Student: The target is a DUF1963 domain-containing protein from Corynebacterium, possibly just one domain of it.

Target sequence: MGNELEGLLFYGSFQHPYQLETQVSVFFNGDPDELLQRRIYPDCAVRVFTHEPSAEGSDTRFTCDYLNLTSIESGDEEGLIIVGQPEMIQEEEYYTDALDRDGWEFLMQIDEAGYPDDLATTYPFFYGALYLYWKPESGEVTAGYWQCS

Starting binder, a 93-residue minibinder: SKYYVFTKKQRKRLYRLLLRQKELVEEYADSDEGEYLAEKLGDFAAVFGKDNDAFDEEVIEDLKEVLEKLIEILKNISKLSVYAIKQYLKLLQ

The two are predicted to dock like this:
């Protein structure tokens, strides 16, 4: 239990789009080979956790150079956070096959094209996007897949 | 000739990809070919950084050629860059 985050880097924390008291925190494997090989649910190198907003002094041992994104919500018409339907970069059906089979629904897309230009020079999904899925009945959230140009 | 039409988001992703690869080439590829490719990447970034959504087929074919050469230079430097470039080449098919 306490080792779930071992070896993972913190990507960011985002307000859940339908459960406004819930945060969705995203972690990823910093090993490029793992990130490239494990791109698609159920074998994705991205881990996702839901929780209440963190108290001050939260554990930052797994935090990397990426900014906490919960404070960047306005001003970008192209959207950092996309809800409703995914805007897929690659449209191959195999990205969603296992998610559909296991009953997952699209939750939110975190689109790296939506970040301000001056936040970072390198992004883990290489200026692409991460697609999160959930089961509304349980509130469970999982990483679906990530894509890049 | 025909034109390729890009959305604003597609142009932004390409622009950022090109600038990142230019930085990598400048940092790690100390050669005449590396200097040439860095210059071409900068030229293309300027083209795709403008508020213009339609591009001549010849421009896109030139871009593909540069991206293909870039794979060879970057294959021992960044697996993520090579992957991203290959995914982008598929989109230009």
């Amino acid at each position: 239990m306490g080792n779930e985050l071992e070896g993972l880097l913190f990507y960011g924390s985002f307000q859940h789009p339908y459960q406004l008291e819930t945060q969705v925190s995203v972690f990823f494997n910093g090993d490029p080979d793992e990130l490239l090989q494990r791109r698609i649910y159920p074998d994705c190198a991205v881990r996702v956790f839901t929780h209440e907003p963190s108290a001050e002094g939260s554990d930052t041992r797994f935090t990397c150079d990426y900014l906490n994104l919960t404070s960047i919500e306005s001003g970008d018409e192209e959207g950092l956070i996309i809800v409703g339907q995914p805007e897929m970069i690659q449209e191959e059906e195999y990205y969603t096959d296992a998610l559909d089979r296991d009953g997952w629904e699209f939750l939110m897309q975190i689109d790296e094209a939506g970040y301000p230009d001056d936040l970072a020079t390198t992004y883990p999904f290489f200026y692409g996007a991460l697609y999160l899925y959930w089961k509304p009945e349980s509130g469970e959230v999982t990483a679906g897949y990530w894509q890049c140009s | 000739s025909k034109y390729y039409v890009f959305t604003k988001k597609q142009r932004k992703r390409l622009y950022r990809l090109l600038l990142r690869q230019k930085e990598l080439v400048e940092e790690y590829a100390d050669s005449d070919e590396g200097e040439y490719l860095a210059e071409k990447l900068g030229d293309f970034a300027a083209v795709f950084g403008k508020d213009n959504d339609a591009f001549d087929e010849e421009v896109i074919e030139d871009l593909k050629e540069v991206l293909e050469k870039l794979i060879e230079i970057l294959k021992n430097i960044s697996k993520l860059s090579v992957y991203a470039i290959k995914q982008y080449l598929k989109l230009l098919q």

What is the site like?

Tutor: Binder helices 1 and 4 face a target surface with hydrophobic residues, including L36, F126, Y127 and W146, and acidic ones, including E87, D111 and D117. Every structure and binding effect here is computed, not measured. Mutations are always in the binder, and their contact partners are the target's.

Student: The starting design is our incumbent. Its K8 touches E78, K12 pairs with D76 and E78, R13 pairs with D111, and A84 meets F126. Which is predicted to bind more tightly, the incumbent or a K8Y, K12E, R13L, A84V mutant?

Tutor: The incumbent, by far. The mutant has no reliable placement. Removing positive charges and adding a negative one probably suits this acidic surface poorly, though no single mutation can be blamed.

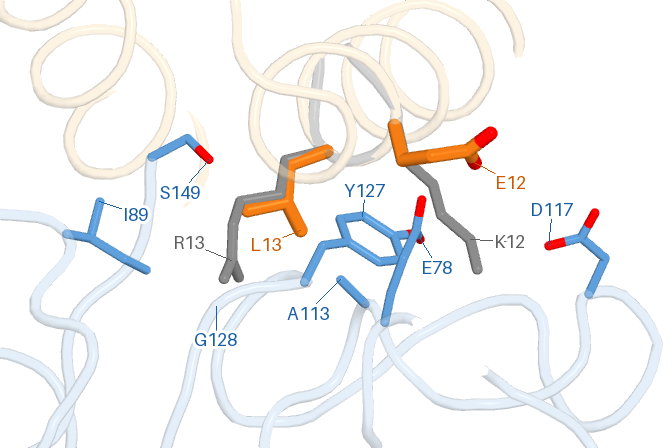
R13L and K12E overlaid on the earlier pose near E78, A113 and Y127, with old side chains gray, new ones orange and target residues blue. Dashes in these pictures mark polar contacts in a single prediction; the description keeps to bonds found in a majority of the models.

Student: Could A84V alone, at that F126 contact, cost the binder some grip?

Tutor: Yes, the predicted grip loosens. Valine keeps F126 and adds C148, while binder K12 gains bonds to Y115 and D117, so the contacts don't explain the loss.

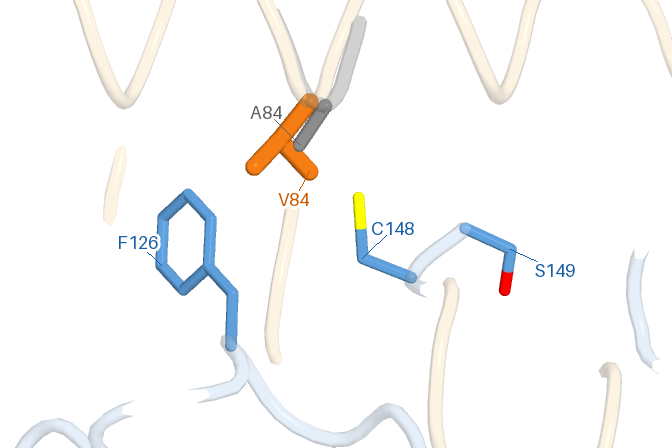
A84V beside target F126, C148 and S149.

Student: Besides pairing with D111, R13 lies against I89 and A113 and hydrogen-bonds to the Y127 backbone. L91 touches S149. Does R13E with L91I strengthen the hold?

Tutor: No, predicted binding gets much weaker, with no dependable pose. Glutamate probably repels D111, though L91I may contribute.

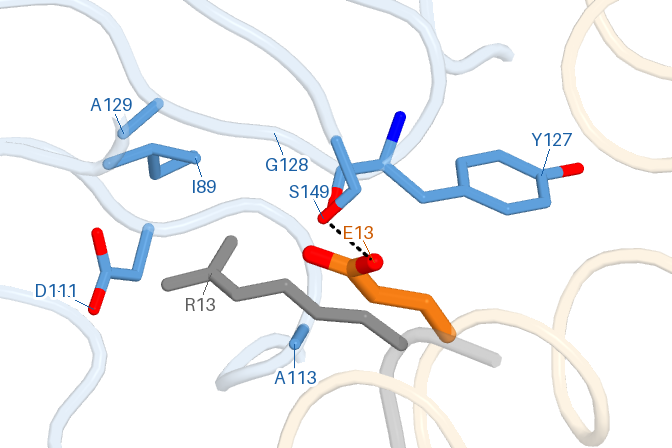
R13E near target I89, D111 and Y127.

Student: Say we engineer in R13A, at the D111 salt bridge, and L80D, where leucine rests against P32 and L36. Gain, loss or no real change?

Tutor: A large predicted loss, and the complex is left uncertain. Alanine cannot form the salt bridge, and aspartate brings charge to a greasy patch; either could be responsible.

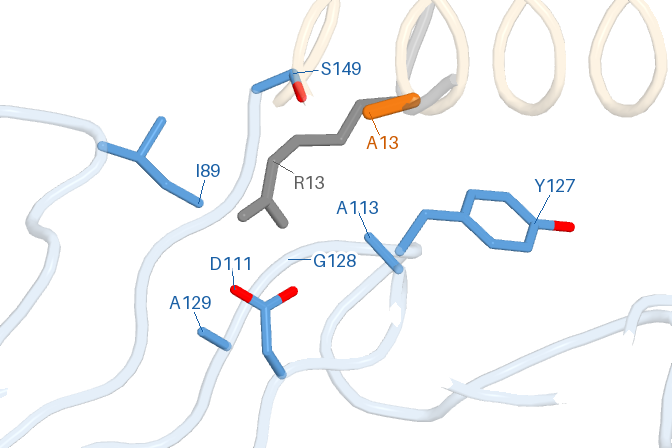
R13A overlaid on the earlier pose near target D111 and Y127.

Student: K12 pairs with D76 and E78, L17 touches F126, R20 touches F126 and Y127, and Q21 grazes F126. Do K12F, L17I, R20L and Q21W push affinity up or down?

Tutor: Neither direction, the prediction suggests, so the incumbent stays. F12 lies against A113 and D117, I17 against F126 and Y127, and L20 against T122 and F126, while W21 only skims F126. Nonpolar contact may offset the lost salt bridges.

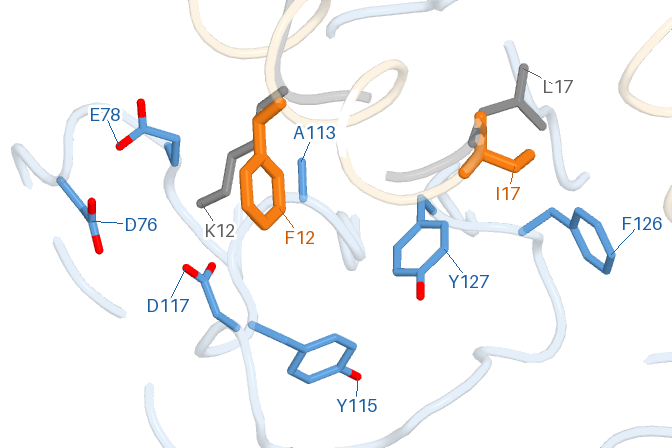
K12F and L17I with target A113, D117, F126 and Y127.

Student: Y83 nestles among L36, R39, W146 and C148 and hydrogen-bonds to R39; A84 meets F126. Which binds more tightly, the Y83E, A84M mutant or the incumbent?

Tutor: The incumbent, by a wide predicted margin. No convincing pose emerges. Glutamate probably cannot replace the ring's broad contact, and methionine may crowd position 84.

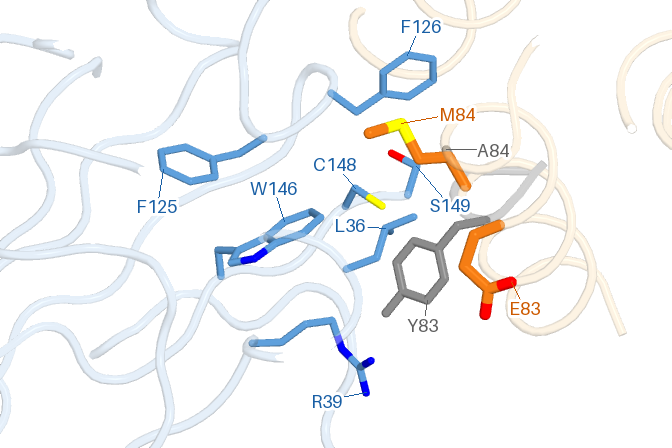
Y83E and A84M overlaid on the earlier pose near target R39, F126 and W146.

Student: L80 contacts P32 and L36. Could L80M cost some grip?

Tutor: No, the modelled grip tightens, making this the incumbent. Methionine keeps both partners and also reaches F126 and W146. Its longer, flexible side chain probably fills this hydrophobic pocket better.

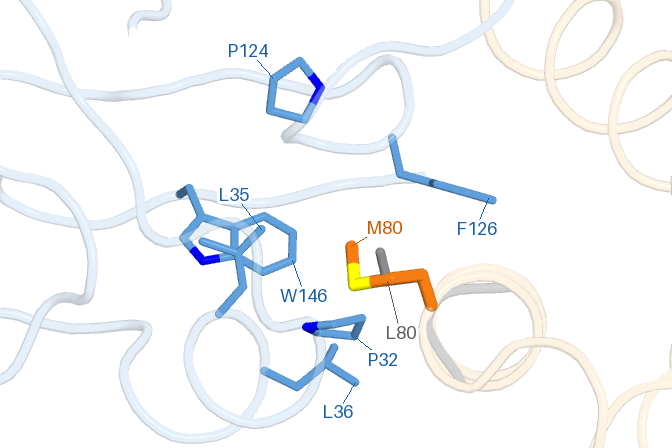
L80M among target P32, L36, F126 and W146.

Student: K8 touches E78, and binder K79 forms a salt bridge with D33. Does K8Y with K79L strengthen binding?

Tutor: No, it is predicted to weaken. Y8 finds no lasting partner, L79 only brushes D33 and L36, and binder M80 loses P32. New polar bonds elsewhere apparently don't make up for these losses.

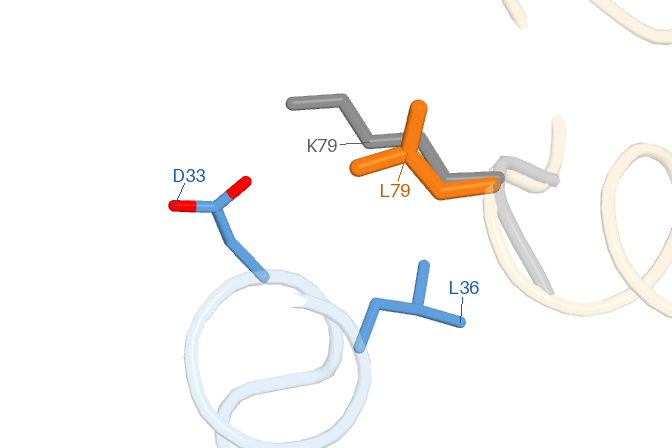
K79L near target D33 and L36.

Student: L17 touches F126, and binder Q87 grazes Q90, C148 and S149. Say we add L17I and Q87F: gain, loss or no real change?

Tutor: A large computed loss, without a trustworthy pose. L17I appeared earlier in a neutral mutant, so suspicion falls on the bulky phenylalanine, though it isn't isolated.

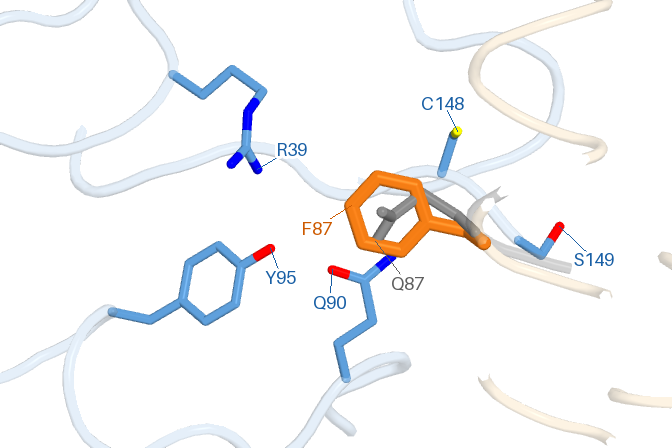
Q87F near target Q90, C148 and S149.

Student: R16 pairs with D117, hydrogen-bonds to the E112 and Y115 backbones and leans on Y127. Y88 touches S149. What's your view of R16L with Y88L, affinity up or down?

Tutor: Up, as predicted, and both join the incumbent. L16 keeps only Y127, and L88 scarcely reaches S149. Elsewhere, binder K9 bonds to the G79 backbone, binder S81 meets F126 and binder Q87 meets C148. Perhaps smaller side chains let the helices settle differently, but neither mutation can take the credit alone.

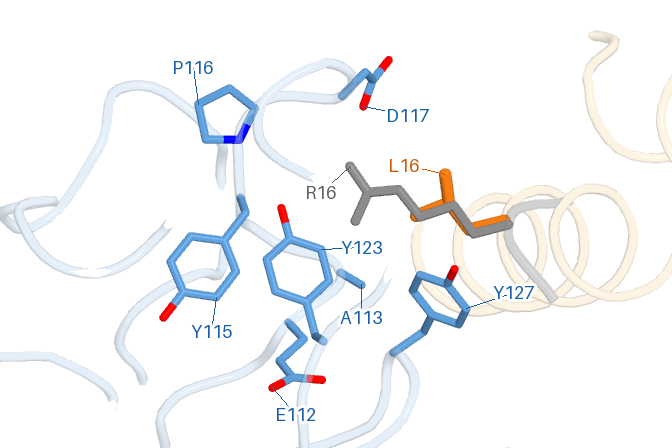
R16L near target Y115, D117 and Y127.

Student: Binder L89 has no lasting target contact. Which binds more tightly, the L89I mutant or the incumbent?

Tutor: Neither; they look equivalent in the prediction, and we keep leucine. Isoleucine also stays clear of the target, which probably explains it.

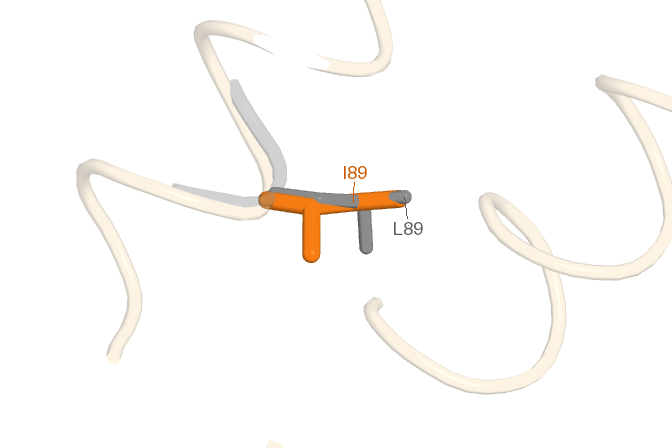
L89I, with no target residue close enough to draw.

Student: A84 touches F126, and L91 grazes I89, Q90 and S149. Could A84V with L91N cost some grip?

Tutor: Yes, the expected grip loosens. V84 adds C148, and both new residues hydrogen-bond with S149, but binder S81 loses F126 and binder K79 sits less snugly against D33. More hydrogen bonds need not mean a better fit.

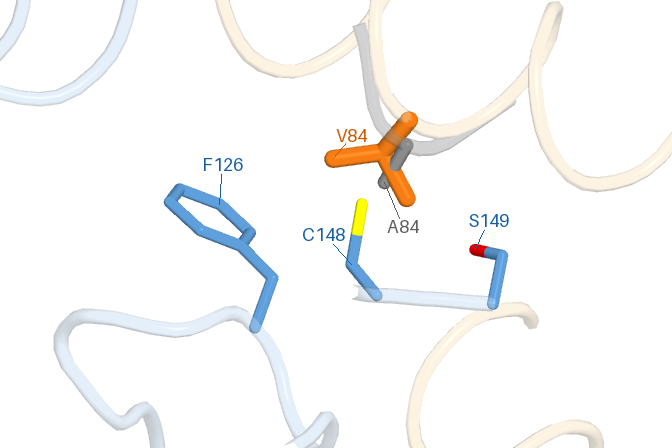
A84V with target F126, C148 and S149.

Student: M80 contacts P32, L36, F126 and W146, and S81 touches F126. Does M80V with S81N strengthen the hold?

Tutor: No, modelled binding gets weaker. V80 falls short of W146, N81 hardly meets F126, and binder L17 loses F126. This fits a need for length at position 80, though S81N may share the blame.

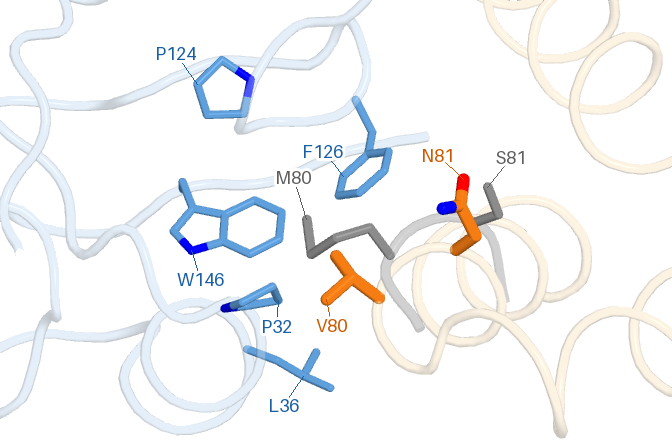
M80V and S81N near target L36, F126 and W146.

Student: R20 rests on Y127, and Y83 lies among L36, R39, W146 and C148. Say we introduce R20M and Y83Q: gain, loss or no real change?

Tutor: A large predicted loss, with no settled pose. Leucine at 20 appeared in a neutral mutant, so losing the tyrosine ring is the likelier cause.

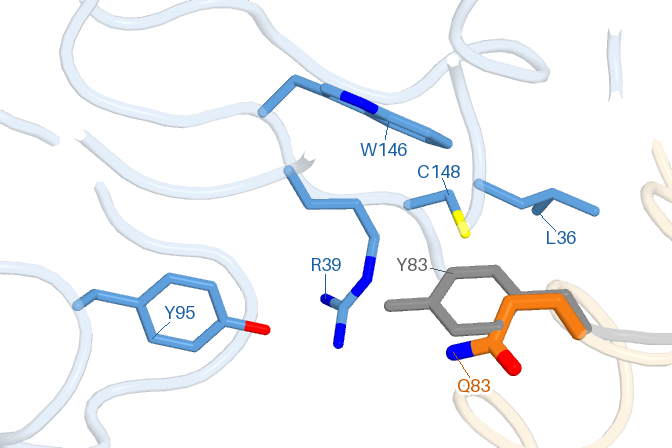
Y83Q near target L36, R39 and W146.

Student: R13 contacts I89, Y127 and S149, pairs with D111 and bonds to the Y127 backbone. Would R13D push affinity up or down?

Tutor: Far down in the prediction, and the binder has no credible placement. This mutation stands alone, so position 13 itself matters. Leucine, glutamate, alanine and aspartate all lack arginine's long, positive side chain, which probably explains why every mutant carrying one fares poorly.

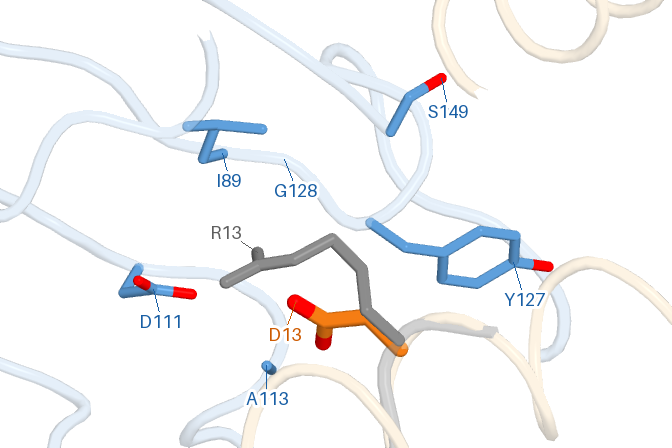
R13D overlaid on the earlier pose near target I89, D111 and Y127.

Student: Q21 and S81 touch F126, while L88 and L91 graze S149. Which binds more tightly, the incumbent or a Q21K, S81W, L88Y, L91N mutant?

Tutor: The incumbent is predicted to, by a long way. W81 meets F126, Y88 meets S149 and N91 remains marginal, but K21 and binder L17 lose F126, and binder K90 loses its salt bridge to E92. Added charge and bulk may disturb the fit around F126.

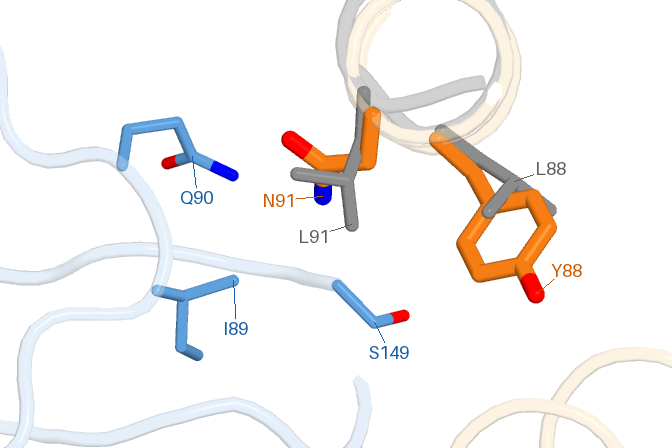
L91N and L88Y near target I89, Q90 and S149.

Student: Y15 has no lasting partner, L17 touches F126 and Y127, and Q21 and A84 touch F126. Could Y15R, L17T, Q21L and A84V cost some grip?

Tutor: No, the predicted grip tightens, and all four enter the incumbent. R15 pairs with D117. T17, L21, V84 and now binder L24 gather around F126, and V84 adds C148, although binder K79 loses D33. The new salt bridge and nonpolar cluster plausibly help. A84V was unfavorable alone, so it either depends on its neighbors or is carried by them.

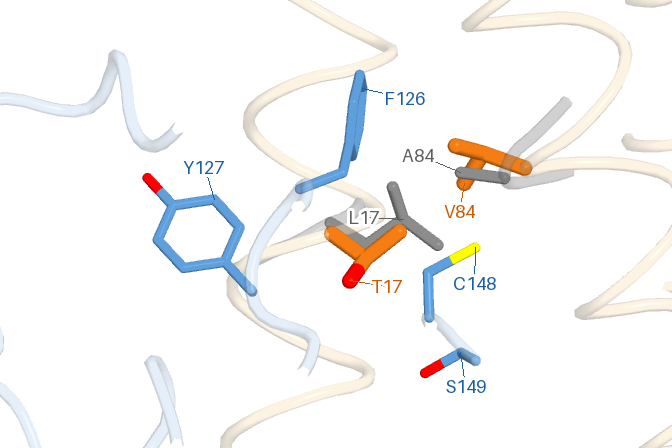
A84V and L17T beside target F126, Y127 and C148.

Student: L16 touches Y127, T17 touches F126, E23 grazes T121, and S81 grazes F126. Do L16V, T17R, E23I and S81L strengthen binding?

Tutor: No, computed binding gets much weaker. V16 keeps Y127, I23 brushes L119, L81 meets F126, and R17 hydrogen-bonds to F126, C148 and S149. Meanwhile, binder K9 loses its G79 bond and some contact with D111. Fitting arginine in may shift helix 1, but the cause isn't isolated.

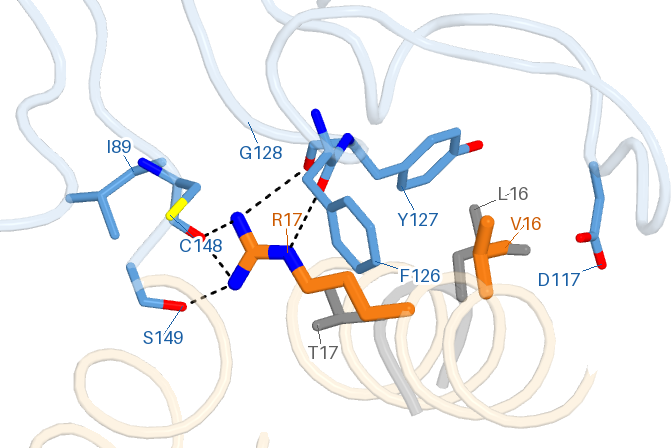
T17R and L16V near target F126, Y127, C148 and S149.

Student: Which design is best overall?

Tutor: The one carrying Y15R, R16L, L17T, Q21L, L80M, A84V and Y88L. It is predicted to bind far better than the start, with a confidently modelled interface.

Final sequence: SKYYVFTKKQRKRLRLTLLRLKELVEEYADSDEGEYLAEKLGDFAAVFGKDNDAFDEEVIEDLKEVLEKLIEILKNISKMSVYVIKQLLKLLQ

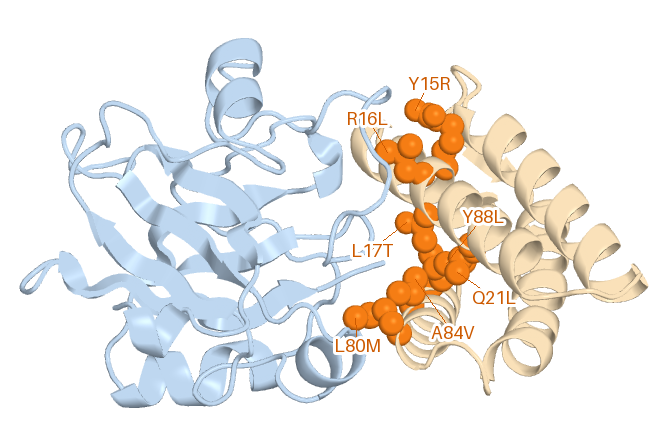
The whole final complex, with the target pale blue, the binder pale orange and the side chains that differ from the start as orange spheres.

Student: So what does this target want from a binder?

Tutor: The predictions favor positive charge on helix 1: above all R13 against target D111, with K9 near E87 and D111, and K12 and R15 near D117. On helix 4, they favor a long, flexible hydrophobic residue at 80, reaching target F126 and W146, and tyrosine at 83, against L36, R39 and W146.

Between these anchors, the favored design covers target F126 and Y127 with mostly uncharged, modest-sized side chains: binder L16, T17, L21, L24 and V84, alongside R20. The mutations there succeed only as groups, so their individual value is uncertain.

The predictions argue against replacing R13, especially with an acid. Less directly, they disfavor trading Y83 for a nonaromatic polar residue, putting a short or charged residue at 80, and adding bulk at 81 or 87. Extra contacts alone do not ensure better predicted binding.